Student: Which surface of the target, an IrrE N-terminal-like domain-containing protein, does this minibinder cover?
Target sequence: MKFVIRDLVKQLCKKYNTNNPYELADYLKINILNWDLHEEINGFYKYEKRNRFIVINNNLSPSMQRTVCAHELGHAILHTHANTPFLRKNTFFSVDKLEIEANTFAALLLIDDTTINLGDTKACIAYKNNIPVELLEFYTFY
Starting binder: MKRKIRIMTWSGKVIEKEVDDEDSEGPLPLELSAELEKEIEELVSEGSKEYAEEIGQEVVVQVLVLPSGNIEILVMPLQPDEDMKQIRFRRR

Structure prediction before any mutation:
Amino acid sequence: MKFVIRDLVKQLCKKYNTNNPYELADYLKINILNWDLHEEINGFYKYEKRNRFIVINNNLSPSMQRTVCAHELGHAILHTHANTPFLRKNTFFSVDKLEIEANTFAALLLIDDTTINLGDTKACIAYKNNIPVELLEFYTFY
Amino acid sequence: MKRKIRIMTWSGKVIEKEVDDEDSEGPLPLELSAELEKEIEELVSEGSKEYAEEIGQEVVVQVLVLPSGNIEILVMPLQPDEDMKQIRFRRR
């Protein structure tokens, strides 16, 4: 639910006084790894033996790496124990809900609503916040 | 369908295999046959044990089925490598 995710993001940012996904991951003791991954992989989240990992494709632009970090942070917080990788045949269909929630988390974390002016296009808002325009599909307005 | 399996360790070792997944006839390339899933579990078990012995610690394995239908198997240390930062300072 988008309102539940919004409240969680607001609480998280207030508690640690930041909306930087790298700083939040550090505060939460989540390991961030940069790896030269296949071009089809942006990144992934992994939980193992009380360790949380965010793996980010090193070949992405810095703005996309930041976006991926926020997306995977969403998984770390909302879907902490969801790491059955061999069940991937359901990943893109059954994960559509989980991916929507992670994208919603990322959008609410990264988009500064003070950057949104009347008449702004999605492309303009995305540029101002240094995010992919596709992420605006997950941003909720009041 | 024919699938490429790539196993990568955090240290940069890469092993590639090609398999014929004859039972993957679903509408999407992301569906794996039960036989391939079992083969992947065996590859993961053997590869993770070998790498864990090499680095002297437990490892974490992630299996990713790509949109193409190819498979990436990633093996990383359970305790991520802070030594990379320390090695950088020791290269004097």

Tutor: It covers strands bearing the target's L33, W35, F44, K46, F53 and F86, and neighbouring loops with H38, E40, I41 and K49. Every structure and outcome here is computed, so each verdict reflects a prediction rather than an experiment.

Student: Consider the binder edits L30N and V63A. Do they raise, lower or preserve binding?

Tutor: They are predicted to preserve it, and the starting design stays the best so far. Binder position 30 only grazes the target either way. Alanine at strand position 63 still meets target F86, and backbone hydrogen bonds appear with target L87, so valine's extra bulk seems dispensable.

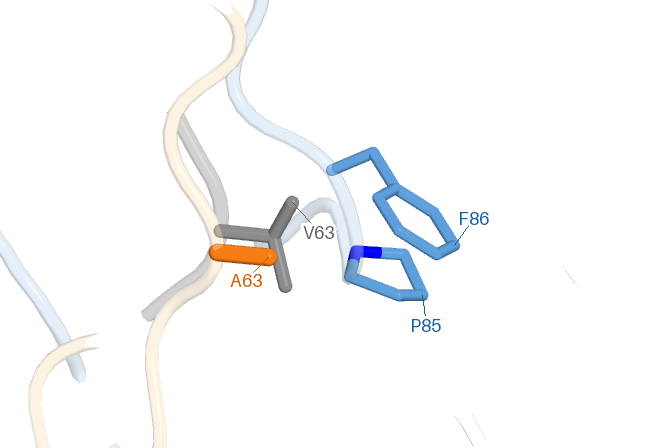
V63A beside target P85 and F86, with the old side chain gray, the new one orange and target residues blue. Only one of the repeated predictions is pictured each time, with dashes for its possible hydrogen bonds; the text counts only contacts that most of the models share.

Student: Rank Q62D with P80N against the best design so far. Which binds more strongly?

Tutor: The best so far, by a wide predicted margin, and the variant cannot be placed reliably. Binder Q62 lies against target F44 and hydrogen-bonds to K46, while the binder's loop residue P80 rests on target N31, L33 and F53. Aspartate may be too short and asparagine too polar.

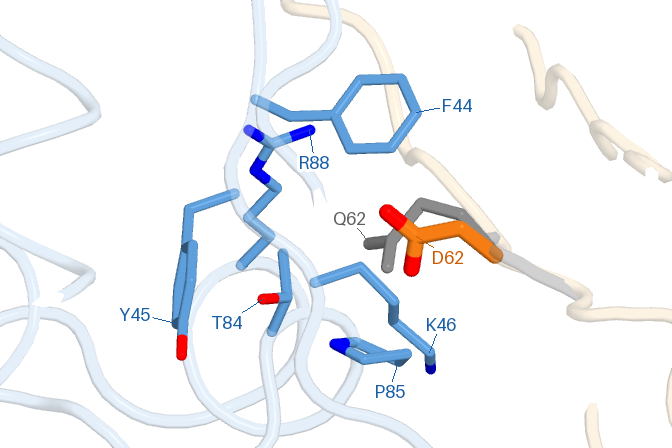
Q62D with target F44, Y45, K46, T84, P85 and R88.

Student: Do V60L and S68V bring about stronger binding?

Tutor: No, predicted binding weakens. Leucine keeps the strand's contacts with target K46, E48 and F53. Valine lacks the hydroxyl of binder S68, and that loop position loses its hydrogen bonds to target E40. This is a plausible cause, though the whole binder also shifts.

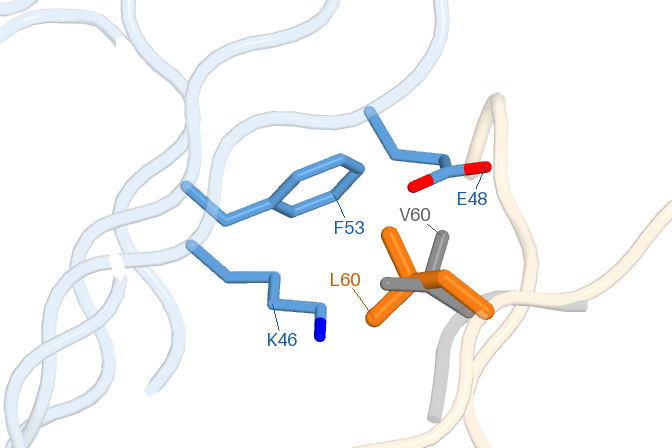
V60L among target K46, E48 and F53.

Student: Do E37L and P77L make this a better binder?

Tutor: No, a worse one in the prediction. The binder's helix residue E37 leans on target F86, but leucine, though more hydrophobic, doesn't hold that contact. Position 77 only brushes target F53 either way. Binder W10 also leaves target L33, N34 and W35, so the cost may be indirect.

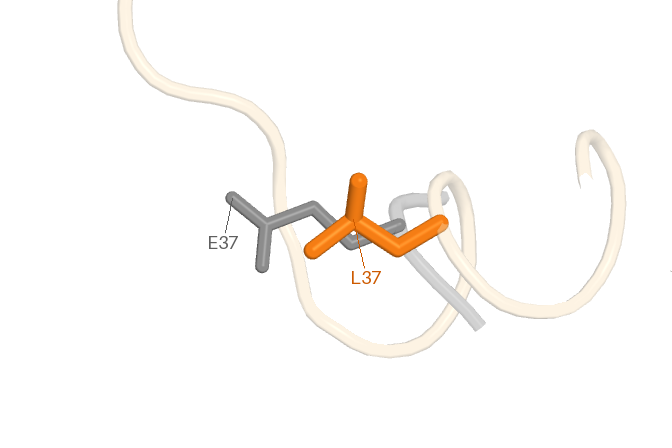
E37L, with the old binder laid onto the new pose and no target residue near enough to draw.

Student: Consider R6Q with E31D. What happens to binding?

Tutor: It is predicted to hold, and neither edit is kept. Binder position 6 has no lasting target contact before or after, and shortening the loop's E31 gives up only a faint touch on target K89.

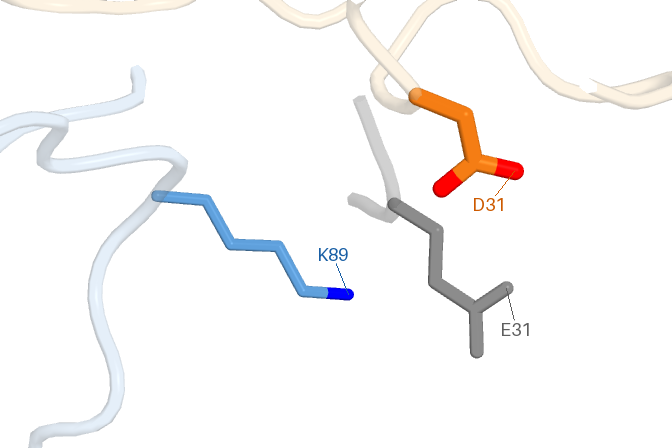
E31D near target K89.

Student: How does L32F with L78F rank against the best design so far?

Tutor: They look equivalent in the prediction, so nothing is adopted. Binder position 32 stays off the target. Phenylalanine at loop position 78 meets target E48, K49 and N51 as leucine does. The binder shifts, and the larger ring brings no evident benefit.

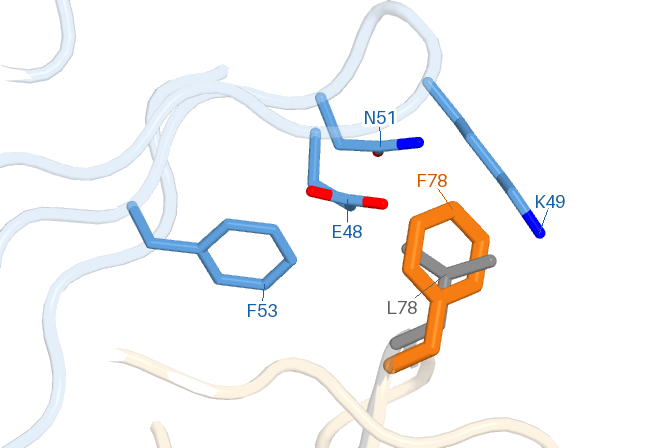
L78F with target E48, K49, N51 and F53.

Student: Do E37D and M76E strengthen binding?

Tutor: No, predicted binding falls sharply, and no dependable bound arrangement emerges. The binder's strand residue M76 sits against target W35, F44 and V55, where burying a carboxylate would probably be costly. Shortening binder E37, beside target F86, could contribute too.

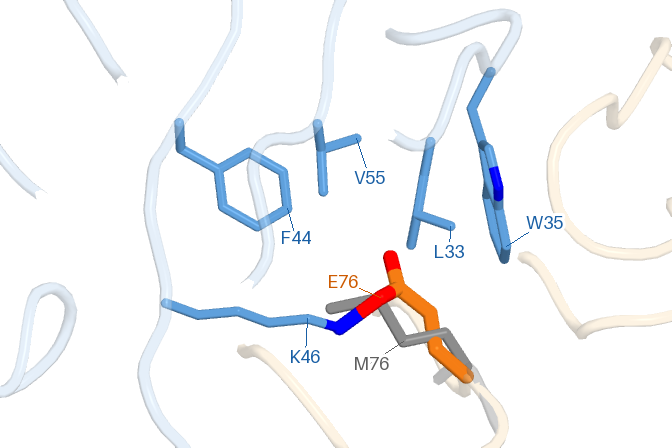
M76E among target L33, W35, F44, K46 and V55.

Student: Do V60K and Q62M improve the binder?

Tutor: No, it is predicted to be much worse, with its placement uncertain. Lysine would put a positive charge beside target K46, and methionine cannot reproduce glutamine's hydrogen bond to that same residue. Either could be responsible.

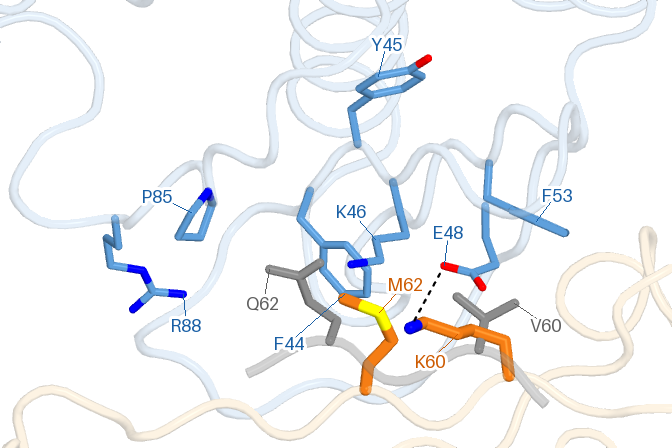
V60K and Q62M with target F44, Y45, K46, E48, F53, P85 and R88.

Student: Consider E31M with L74A. Is binding raised, lowered or preserved?

Tutor: Lowered, according to the prediction. The binder's strand residue L74 spans target W35, L37 and F44. Alanine no longer reaches L37, probably leaving this hydrophobic patch underfilled. Methionine at 31 loses only the glancing contact with target K89.

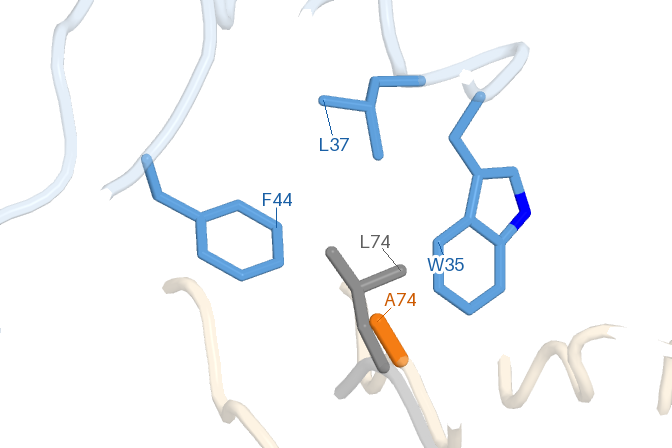
L74A facing target W35, L37 and F44.

Student: Which binds more strongly, E72Q with M76G or the best design so far?

Tutor: The best so far is predicted to. Glutamine only skims target H38 and I41, which binder E72 lies against. Glycine gives up target F44 and V55 and hardly reaches W35. Losing that nonpolar cover probably hurts, and glycine may also loosen the strand.

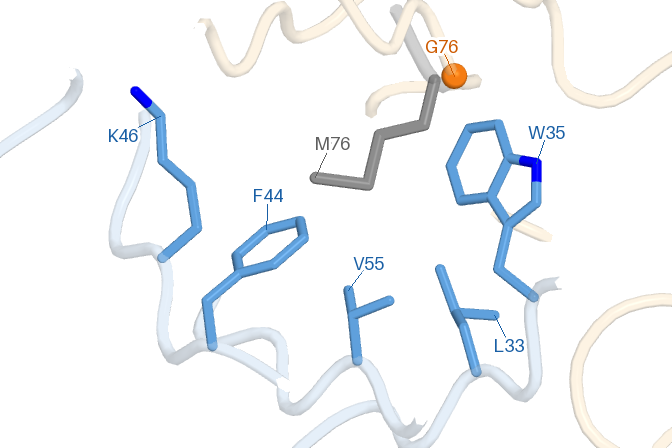
M76G opposite target L33, W35, F44, K46 and V55.

Student: Do M8Y and V63E bring about stronger binding?

Tutor: No, predicted binding matches the best so far, which stays. Tyrosine on the binder's first strand keeps target W35 and adds L37, while glutamate at 63 loses target F86. The binder shifts and its P67 reaches target L87 and K89, so gains and losses may cancel.

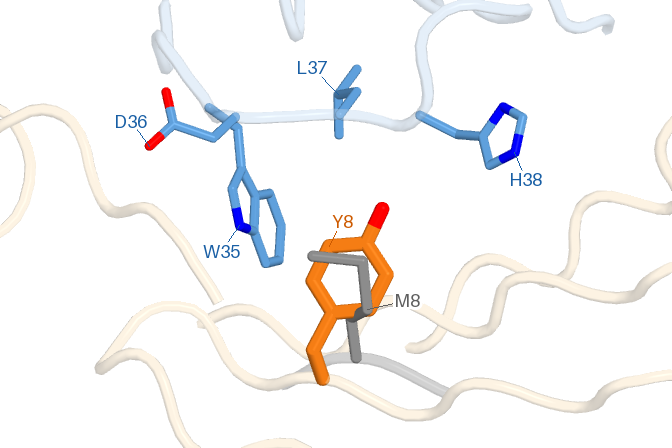
M8Y with target W35, D36, L37 and H38.

Student: Do Q79K and F89L make a better binder?

Tutor: Yes, the prediction improves, and both carry forward in the new best design so far. The edited loop positions don't explain why: 79 just grazes target N51 and 89 has no stable contact, before or after. Elsewhere, binder L64 gains target L87, while binder E72 loses target I41.

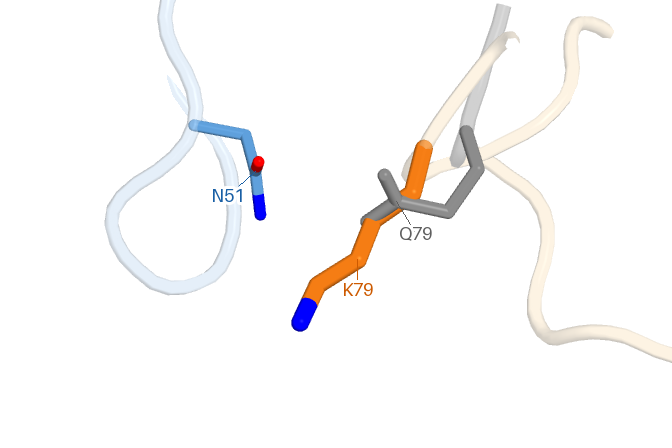
Q79K beside target N51.

Student: Consider E72D with L74Y. How does binding respond?

Tutor: It is predicted to stay level, so neither is kept. Aspartate makes less contact with target H38. Tyrosine retains target W35, L37 and F44 and hydrogen-bonds to the backbone of H38. Given the alanine design, this site appears to accept added bulk more readily than lost bulk.

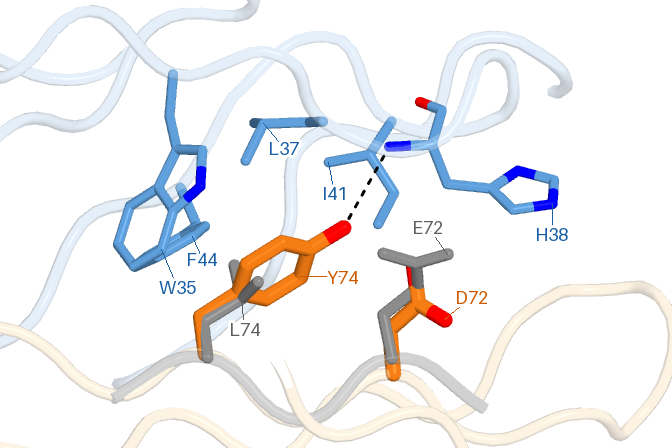
L74Y and E72D with target W35, L37, H38, I41 and F44.

Student: Rank E41L with P80K against the best design so far.

Tutor: The best so far has the stronger predicted binding. Leucine on the helix loses a marginal touch on target F86. Lysine at 80 keeps target N31 but leaves L33 and F53, suggesting that proline's compact, nonpolar ring suits that spot better.

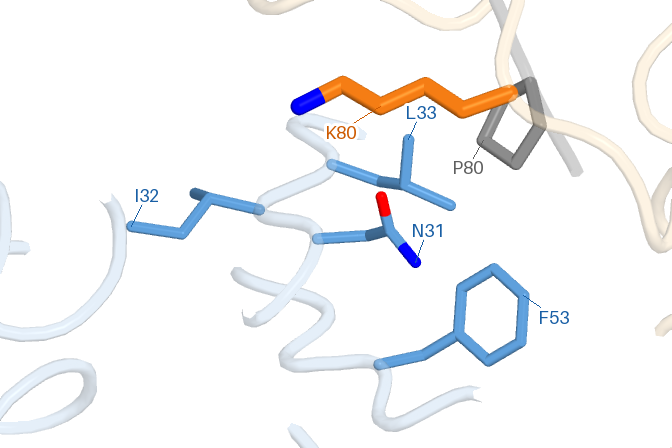
P80K with target N31, I32, L33 and F53.

Student: Do W10F and G47L strengthen binding?

Tutor: Yes, stronger binding is predicted, and this becomes the best design so far. The smaller ring at loop position 10 keeps target W35 but releases L33 and N34, while binder R6 and M8 gain contact with target D36. Leucine at 47, like glycine, has no lasting target contact, though it may steady its helix. Neither edit can be credited alone.

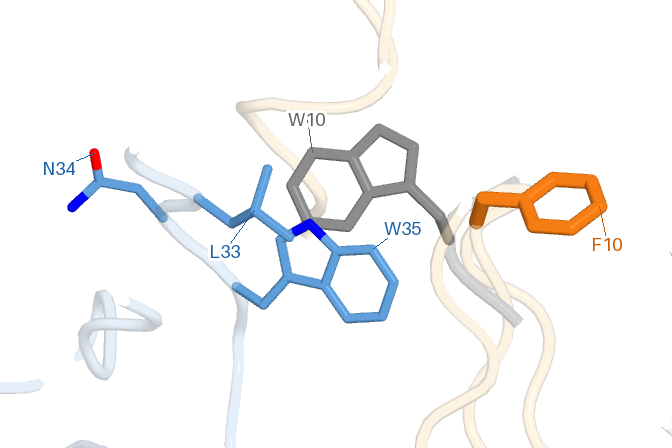
W10F with target L33, N34 and W35.

Student: Do E58R and Q62R make it a better binder?

Tutor: No, a far worse one by prediction. Binder E58 forms a salt bridge with target K49, and Q62 now hydrogen-bonds to target K46 and the backbone of T84 and P85. The arginines lose these bonds and put positive charge beside both lysines. Repulsion probably outweighs a new hydrogen bond to target N83.

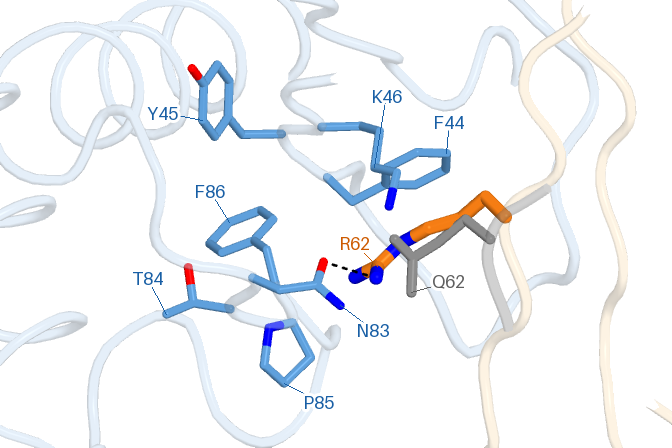
Q62R with target F44, Y45, K46, N83, T84, P85 and F86.

Student: Consider E35D with S45D. Do they raise, lower or preserve binding?

Tutor: They lower it in the prediction, although neither helix position holds a target contact before or after. Aspartate is a poor helix former and may disturb the helix, which would fit the loss of binder E37's salt bridge to target R88.

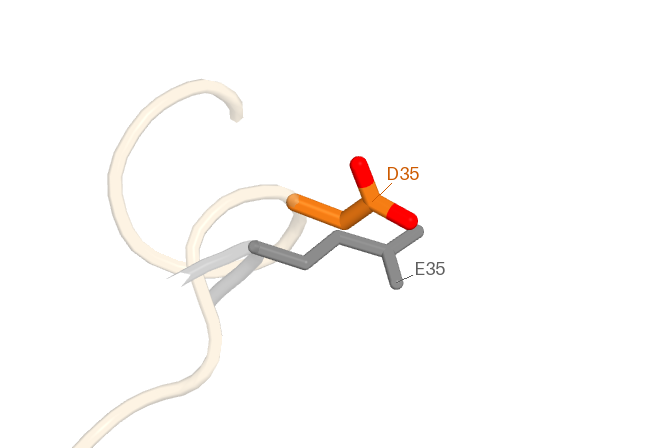
E35D, with no target residue close enough to draw.

Student: How does R6E with L64R compare with the best design so far?

Tutor: Its predicted binding is far weaker. Binder R6 loses its hydrogen bond to the backbone of target D36. The strand's L64 nestles among target I41, F44 and L87, whereas arginine leaves them for F86, probably because its charge suits that hydrophobic cluster poorly.

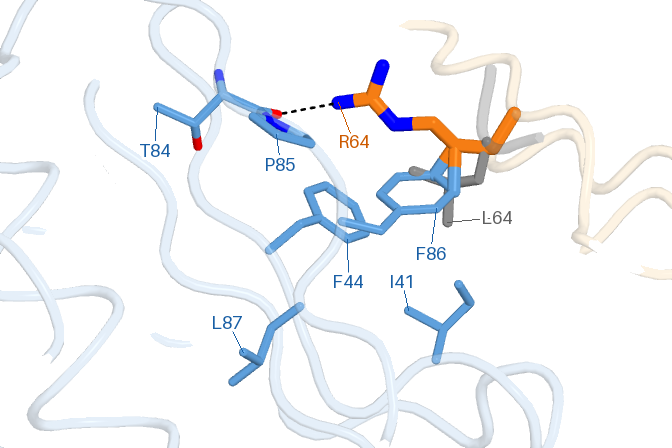
L64R with target I41, F44, T84, P85, F86 and L87.

Student: Do Q62N and K85Y bring about stronger binding?

Tutor: No, predicted binding drops steeply. Asparagine still touches target F44 and K46 but loses glutamine's hydrogen bonds, plausibly because the shorter amide cannot reach. Tyrosine at loop position 85 keeps target L33 but loses the backbone pairing with N34, so the blame may be shared.

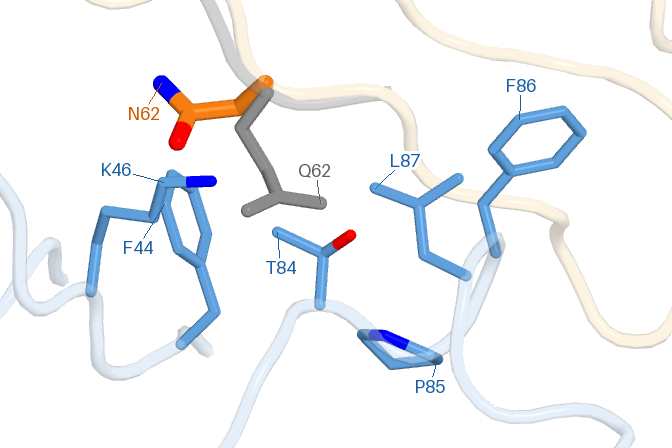
Q62N with target F44, K46, T84, P85, F86 and L87.

Student: Which design is best overall, and what does this target want?

Tutor: The one carrying W10F, G47L, Q79K and F89L, which is predicted to bind far better than the start, with a confidently modelled interface.
Final binder: MKRKIRIMTFSGKVIEKEVDDEDSEGPLPLELSAELEKEIEELVSELSKEYAEEIGQEVVVQVLVLPSGNIEILVMPLKPDEDMKQIRLRRR

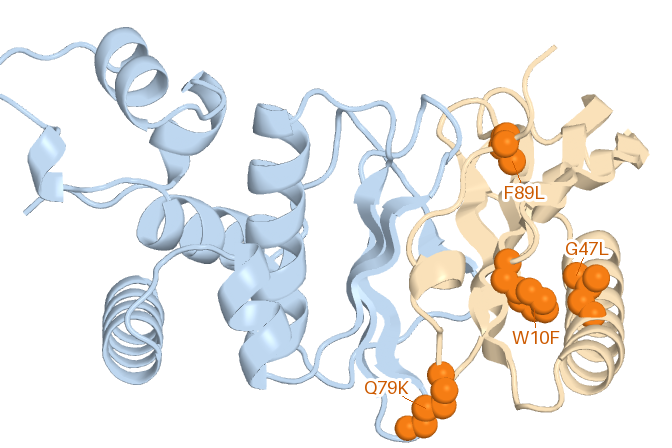
The final complex, with the target pale blue, the binder pale orange and side chains that differ from the start as orange spheres.

Tutor: The predictions favor substantial hydrophobic side chains at binder positions 64, 74 and 76, covering target W35, L37, I41 and F44. Tyrosine is tolerated at 74, and proline suits 80, against target L33 and F53. Backbone pairing flanks this core, joining binder V63 and V65 to target L87 and K89, and binder K85 and I87 to target N34 and D36.

Among polar residues, they favor glutamine at binder position 62, bonding to target K46 and the backbone of T84 and P85. Every design replacing it fares far worse, though always alongside another edit. They also favor binder E58 opposite target K49, and binder S68 beside target E40.

They disfavor charging or hollowing out the hydrophobic core, placing positive charge beside target K46 and K49, and putting aspartates in the binder's helix. Since edits come in pairs, these preferences for individual positions remain inferences.